Nanobody mutations at the BRCT domain of Campylobacter curvus DNA ligase

The target is the BRCT domain of DNA ligase from Campylobacter curvus. Its site combines a helical face with an adjoining loop. All structures and binding effects here are computed, and none is measured.

Target sequence: ITQNAFSGKSVVITGTLSRPRDEIKAELEGYGAKVVGSVSKKTDFVLAGSNAGSKLQKAVELGVRVIDEGEFERLKLEI

Starting nanobody: EVQLVESGGGLVQAGGSLRLSCVASGINVGTHLLAWYRQPPGNERDWVATIWGDYINYADSVKGRFTVSRDNAKNTLYLQMNSLEPEDTATYYCWDNRNQIWGQGTLVTVSS

Predicted structure:
């Protein structure tokens, strides 16, 4: 699945999501993403749930795109 | 097409106040992560404030003096700037995170 929004992308997950974090991580990895623990300028986007903390703030300061669960679900439909 | 248009900048004496506006089109200010940045003359663009749903945060240098807000009916983001200091002199930019789009900026000059 090389022509989807996630393939080859570096992604950070933060905050509380509607589904278990490990399940979301596995989905992203199944689409070809790399789920990493820290936000850097190399991060392609942050998937942020509720009560997102310092990682959300770091993403904003570095100009990294942030998506919520709604946008995540929308992008999955484009696969 | 997504557009962000800032306004409200100008010359103000130290200690004064200004309210900046960012009128958006092509996006919904109520659902997007939006931010204010500023670029002092000859310097890098610095983050000022963020609003996303109920999440609001500020740079330490402006906490207690600046307030970000929005009006969903007018699709407009605001930055209320009080107790302005000469160090607040900069071009202020509105930013939409989802589309990675910047406005053209509005210049704020704070005189001593």
């Amino acid at each position: 699945i090389t022509q989807n929004a996630f393939s080859g992308k570096s992604v950070v997950i933060t905050g509380t999501l509607s589904r278990p974090r490990d399940e979301i991580k596995a989905e992203l990895e199944g689409y070809g993403a790399k789920v990493v623990g820290s936000v850097s300028k190399k991060t392609d986007f942050v998937l942020a749930g509720s009560n997102a903390g310092s990682k959300l703030q770091k993403a904003v300061e570095l100009g990294v795109r942030v998506i919520d669960e709604g946008e995540f679900e929308r992008l999955k439909l484009e696969i | 097409e997504v557009q962000l248009v800032e306004s409200g900048g100008g010359l103000v004496q130290a200690g004064g106040s200004l309210r900046l506006s960012c009128v958006a089109s092509g996006i919904n200010v109520g659902t997007h992560l939006l931010a204010w940045y500023r670029q002092p003359p000859g310097n890098e663009r610095d983050w000022v404030a963020t609003i996303w749903g109920d999440y609001i945060n500020y740079a330490d240098s402006v906490k207690g003096r600046f307030t970000v807000s929005r009006d969903n009916a007018k699709n407009t983001l605001y930055l209320q700037m009080n107790s302005l200091e000469p160090e607040d002199t900069a071009t202020y930019y509105c930013w939409d995170n989802r589309n990675q789009i910047w406005g053209q900026g509005t210049l704020v000059t704070v005189s001593s």

Numbering is sequential along each chain and follows no antibody scheme. Mutated residues belong to the nanobody, and their contact partners to the target. Each round is built on and compared with the working design, the best so far.

Round 1 tests Leu33Trp+Asn97Val. Leu33 in CDR1 rests against Val60 and Val66, while Asn97 in CDR3 contacts Arg65 and Val66 and hydrogen-bonds to the backbone of Val64 and Val66. Predicted affinity decreases sharply. No reliable complex emerges; tryptophan may be too bulky, and valine has no side-chain hydrogen bonds to offer.

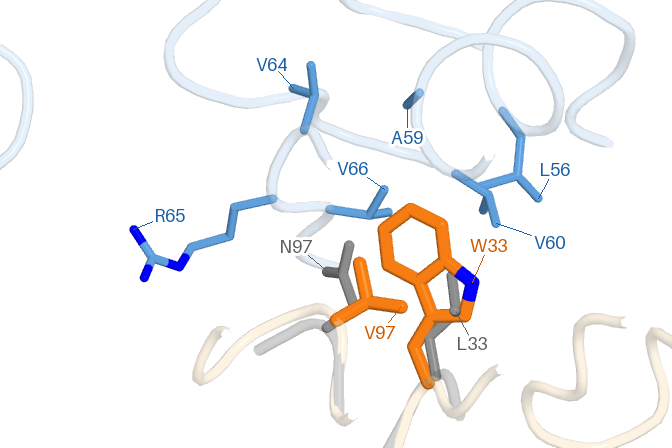
Leu33Trp+Asn97Val overlaid on the earlier pose near target Val60, Val64 and Val66, with old side chains gray, new ones orange and target residues blue. Only one of the repeated predictions is pictured each time, with dashes for its possible hydrogen bonds; some don't hold up in repeat predictions, and the text doesn't count them.

Round 2, Leu33Tyr+Tyr55Leu, changes the same leucine and a CDR2 tyrosine that contacts Leu56 and hydrogen-bonds to Gln57. The variant ranks far worse. Its placement is uncertain, possibly because a ring at 33 crowds the target's valines.

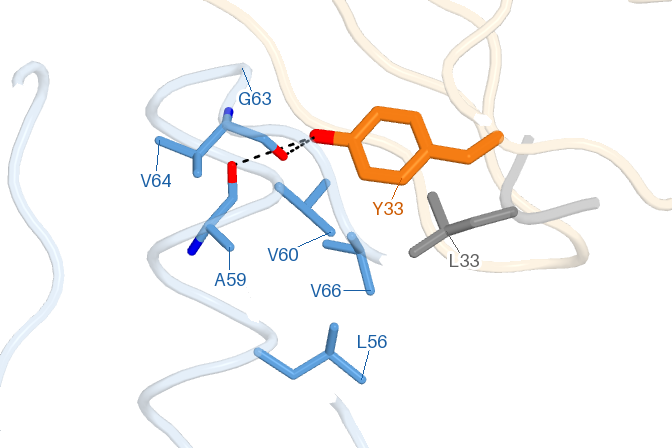
Leu33Tyr near target Val60 and Val66.

Round 3 is Leu33Phe+Leu34Met+Asn57Asp. Unlike Leu33, Leu34 has no stable partner; Asn57 in CDR2 hydrogen-bonds to Gln57. Predicted binding is much weaker. The complex is again unresolved, so another aromatic at 33 is only a suspect.

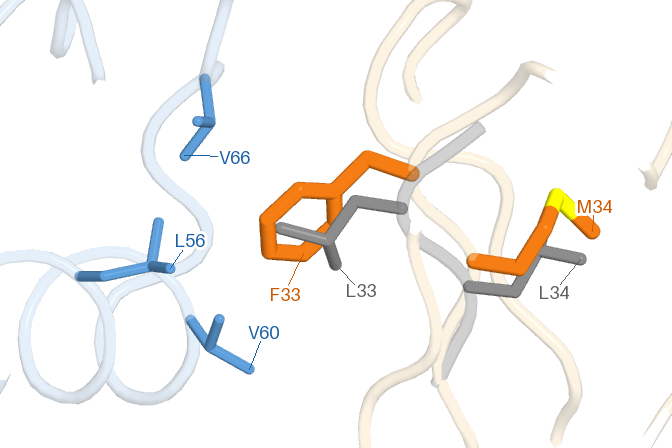
Leu33Phe+Leu34Met near target Leu56, Val60 and Val66.

In round 4, Tyr55Ser+Gln100Trp replaces the tyrosine beside Leu56 and Gln57 and a CDR3 glutamine bonded to the Gly63 backbone. This is a far poorer predicted binder. It has no dependable pose, though losing both original hydrogen bonds could contribute.

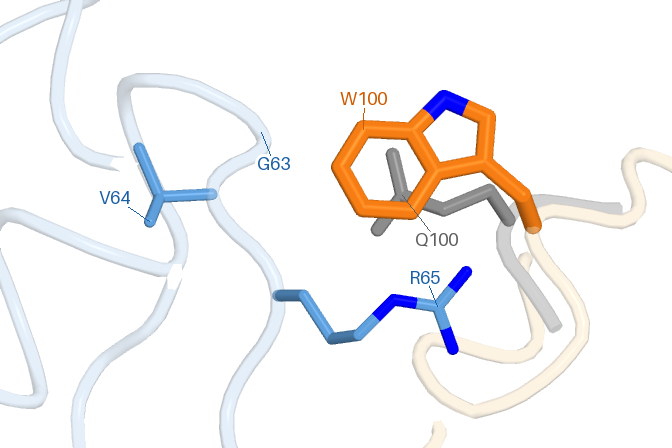
Gln100Trp near target Gly63, Val64 and Arg65.

Round 5 tries Tyr55Lys+Arg98Ser, changing that tyrosine and a CDR3 arginine that forms a salt bridge with Glu71 and bonds to Arg65 through its own backbone. It ranks worse. Ser98 keeps only the backbone bond, Lys55 merely grazes Asn51, and the nanobody's Asn57 releases Gln57. These losses probably add up.

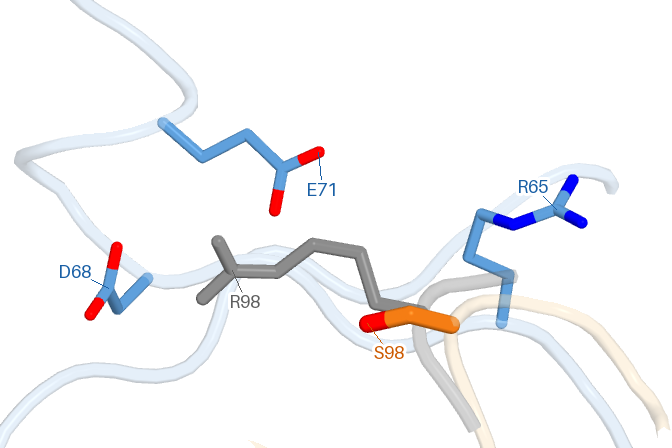
Arg98Ser near target Arg65, Asp68 and Glu71.

Round 6 introduces Thr50Phe+Tyr55Leu in CDR2, where Thr50 only brushes Val60 and Tyr55 meets Leu56 and Gln57. Predicted affinity increases, and this becomes the working design. Phe50 lies against Leu56 and Val60, while Leu55 hardly reaches Leu56. Covering the helix's nonpolar face plausibly outweighs the lost tyrosine contacts.

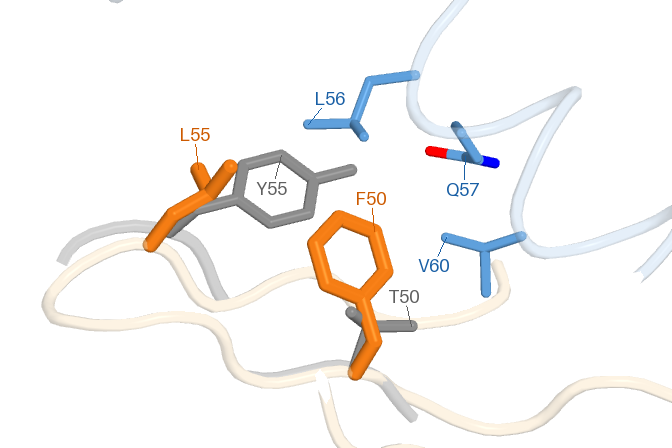
Thr50Phe+Tyr55Leu near target Leu56, Gln57 and Val60.

Round 7 combines Leu33Tyr+Asn97Arg+Arg98Asn, at residues that respectively contact Val60 and Val66, bond to the loop backbone, and bond to Arg65. It is predicted to bind far worse. No pose can be trusted, but both new side chains at 33 and 97 may be too large.

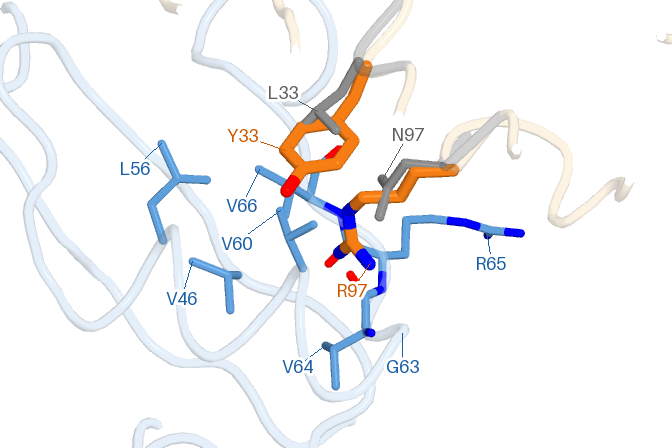
Asn97Arg+Leu33Tyr overlaid on the earlier pose near target Val60, Val64 and Val66.

Round 8, Leu33Glu+Arg98Asp, puts acids in place of the leucine on Val60 and Val66 and the arginine bonded to Arg65. Predicted binding is far weaker. The docking is unreliable; burying a charge against valines and placing another near Glu71 would both be expected to cost.

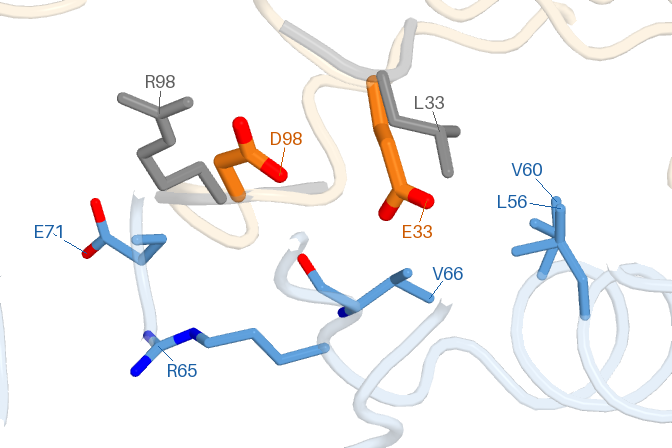
Leu33Glu+Arg98Asp overlaid on the earlier pose near target Val60, Val66 and Glu71.

Round 9 tests Asn28Thr+His32Tyr+Phe50Thr. The two CDR1 residues have no lasting contacts, whereas Phe50 covers Leu56 and Val60. The variant ranks much worse. Thr28 and Tyr32 stay out of contact, and Thr50 reaches only Val60. The nanobody's Trp95 gains Val60, but its Asn57 loses Gln57. Removing the ring is the likeliest cause.

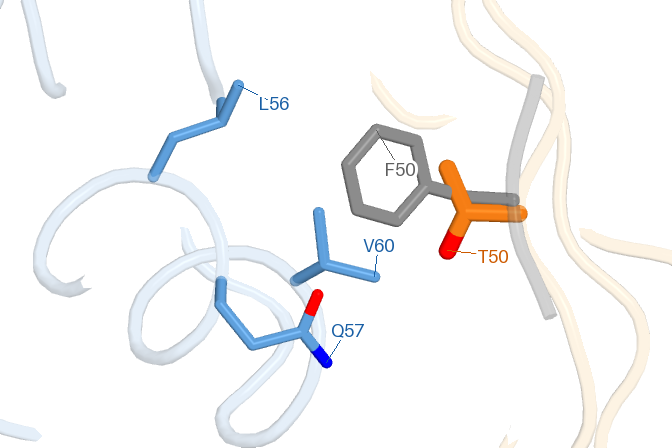
Phe50Thr near target Leu56, Gln57 and Val60.

Round 10 makes Trp52Ile+Asn57Thr in CDR2. Trp52 spans Ala48, Leu56, Val66, Ile67 and Asp68, and Asn57 bonds to Gln57. Predicted affinity decreases steeply. Ile52 just grazes Leu56 and Thr57 scarcely meets Gln57, suggesting that this broad patch needs a large, flat side chain.

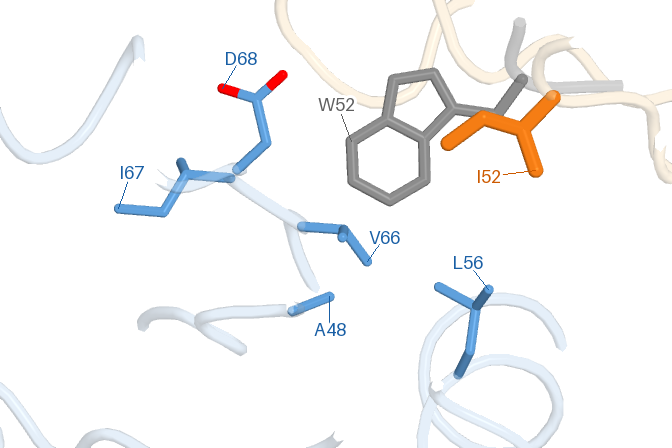
Trp52Ile near target Ala48, Leu56, Val66, Ile67 and Asp68.

In round 11, Leu33Val+Asn97Met+Gln100Trp alters the contact with Val60 and Val66 and the side chains bonded to the backbone of Gly63, Val64 and Val66. It is a much poorer predicted binder. Val33 loses Val60, Met97 keeps only a backbone-to-backbone bond with Val66, and Trp100 lies along Gly63 to Arg65. The nanobody's Trp52 also loses Val66 and Asp68. Added bulk apparently cannot replace the original fit.

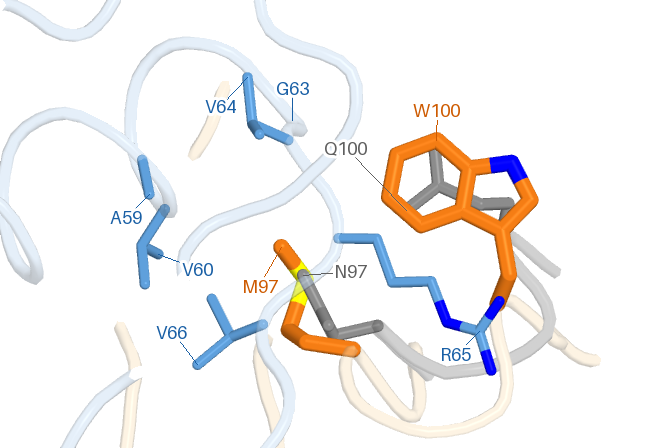
Asn97Met+Gln100Trp near target Gly63, Val64, Arg65 and Val66.

Round 12 is Ala35Phe+Phe50Asn+Trp95Val. Ala35 in CDR1 brushes Val60, Phe50 covers Leu56 and Val60, and Trp95 in CDR3 rests on Gly63. It ranks far worse. With no credible pose, crowding at 35 and lost nonpolar cover at 50 remain conjectures.

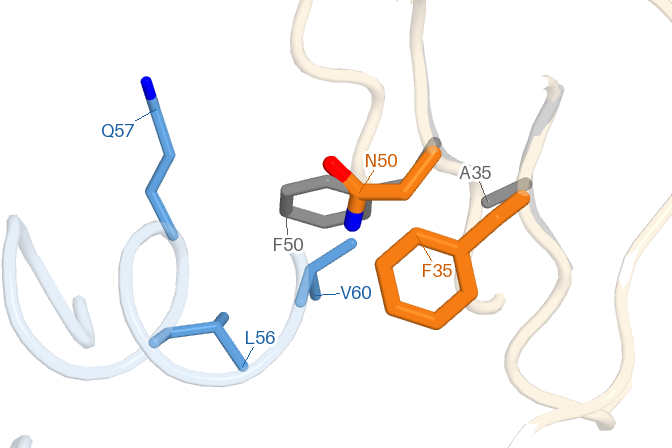
Phe50Asn+Ala35Phe overlaid on the earlier pose near target Leu56, Gln57 and Val60.

Round 13 tries Trp95Phe+Arg98Tyr, replacing the ring on Gly63 and the arginine whose backbone bonds to Arg65. Predicted binding is stronger, and both mutations join the working design. Phe95 only skims Gly63. Tyr98 keeps the backbone bond and both lies against and hydrogen-bonds to Glu71, a pairing that may explain the gain.

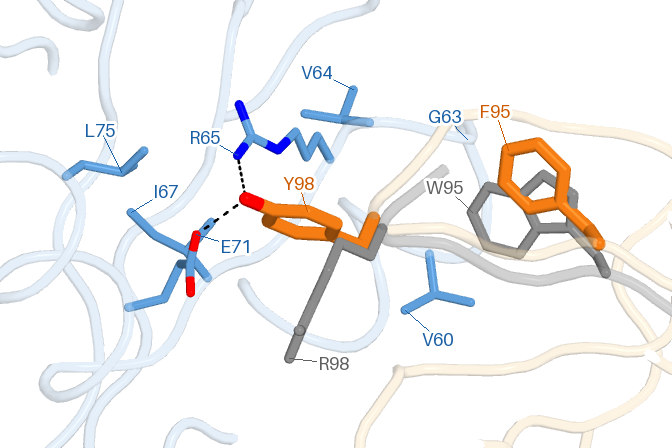
Arg98Tyr+Trp95Phe near target Gly63, Arg65, Ile67 and Glu71.

Round 14 combines His32Tyr+Leu34Met+Asn57Asp. Of the old residues, only Asn57 has a steady partner, Gln57. The variant ranks better and becomes the working design. Tyr32 and Met34 make no steady contact and Asp57 loses the hydrogen bond, so their contacts do not explain the gain. All three appeared in earlier losing variants, showing how combinations can obscure individual effects.

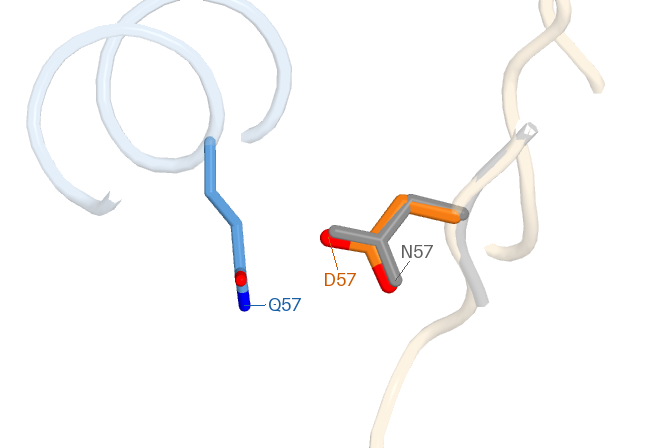
Asn57Asp near target Gln57.

Round 15 tests Asn97Ser+Tyr98Met. Asn97 bonds to the Val64 and Val66 backbone and contacts Arg65. Tyr98 now lies against Arg65, Ile67 and Glu71, with side-chain bonds to Glu71 and Arg74. Predicted affinity decreases greatly. Ser97 keeps the backbone bonds but loses Arg65, which the nanobody's Gln100 picks up. Met98 still touches Ile67 and Glu71 but lacks the hydroxyl's bonds, a probable cost.

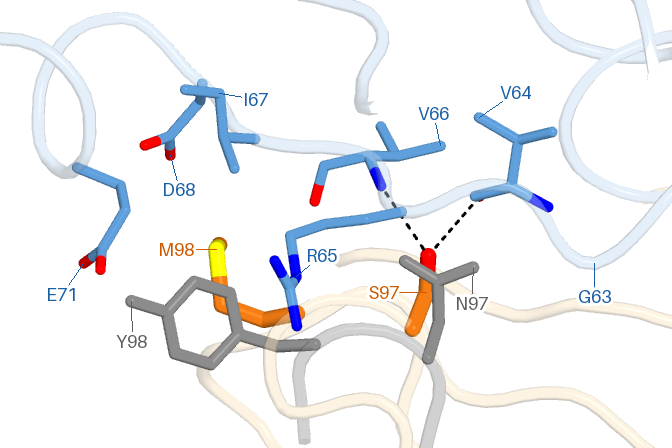
Tyr98Met+Asn97Ser near target Val64, Arg65, Val66, Ile67 and Glu71.

Round 16, Leu33Ile+Tyr98Thr, changes the leucine on Val60 and Val66 and the tyrosine reaching Glu71 and Arg74. It is predicted to bind much worse. Ile33 loses Val60, Thr98 retains only the backbone bond to Arg65, and the nanobody's Trp52 loses Ile67, although its Gln100 gains Arg65. Both branched replacements seem to lack the necessary reach.

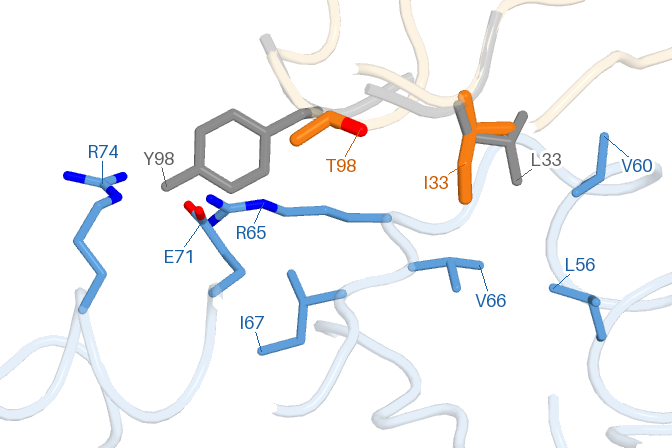
Tyr98Thr+Leu33Ile near target Val60, Val66, Glu71 and Arg74.

Round 17 applies Phe50Trp+Tyr98Trp, enlarging the ring on Leu56 and Val60 and the one bonded to Glu71 and Arg74. Predicted binding is far weaker. Trp50 keeps the same partners, while Trp98 contacts Arg65, Ile67 and Leu75 but loses Glu71 and Arg74. The missing hydroxyl may matter, though crowding at 50 cannot be excluded.

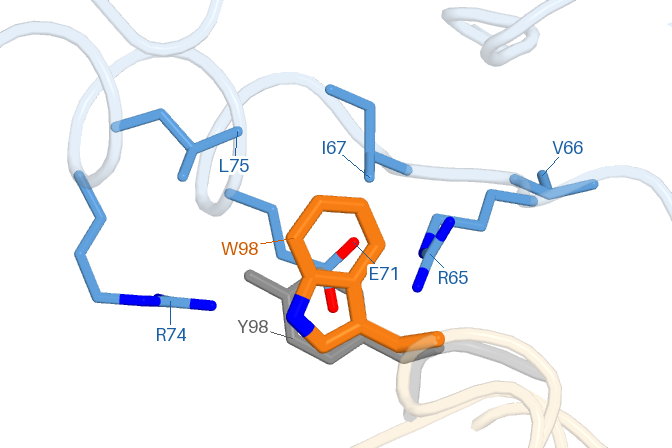
Tyr98Trp near target Arg65, Ile67, Glu71, Arg74 and Leu75.

The best design is that of round 14, carrying His32Tyr+Leu34Met+Thr50Phe+Tyr55Leu+Asn57Asp+Trp95Phe+Arg98Tyr. It ranks far better than the start, and its interface is predicted with confidence.

Final nanobody: EVQLVESGGGLVQAGGSLRLSCVASGINVGTYLMAWYRQPPGNERDWVAFIWGDLIDYADSVKGRFTVSRDNAKNTLYLQMNSLEPEDTATYYCFDNYNQIWGQGTLVTVSS

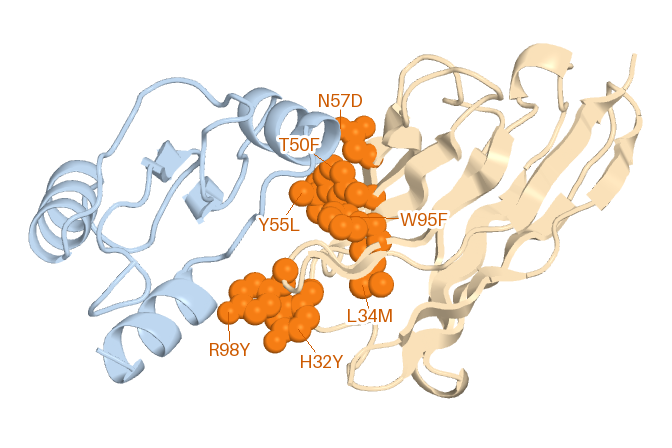
The final complex, with the target pale blue, the nanobody pale orange and side chains that differ from the start as orange spheres.

The predictions favor a nanobody that covers the target's Leu56, Val60 and Val66 with Leu33, Phe50 and the broad ring of Trp52. They favor polar amides at 97 and 100 to bond to the target's loop backbone, and tyrosine at 98, whose ring lies on Arg65 and Ile67 while its hydroxyl reaches Glu71 and Arg74. Framework Tyr37 and Trp47, never varied, also engage the helix around Val60, whereas the hydrogen bonds from 55 and 57 to Gln57 appear dispensable.

The predictions disfavor aromatic, acidic or beta-branched residues at 33, small polar residues at 50, shrinking Trp52, and replacing Asn97, Tyr98 or Gln100. Because no mutation is tested alone, each preference is an inference from combinations.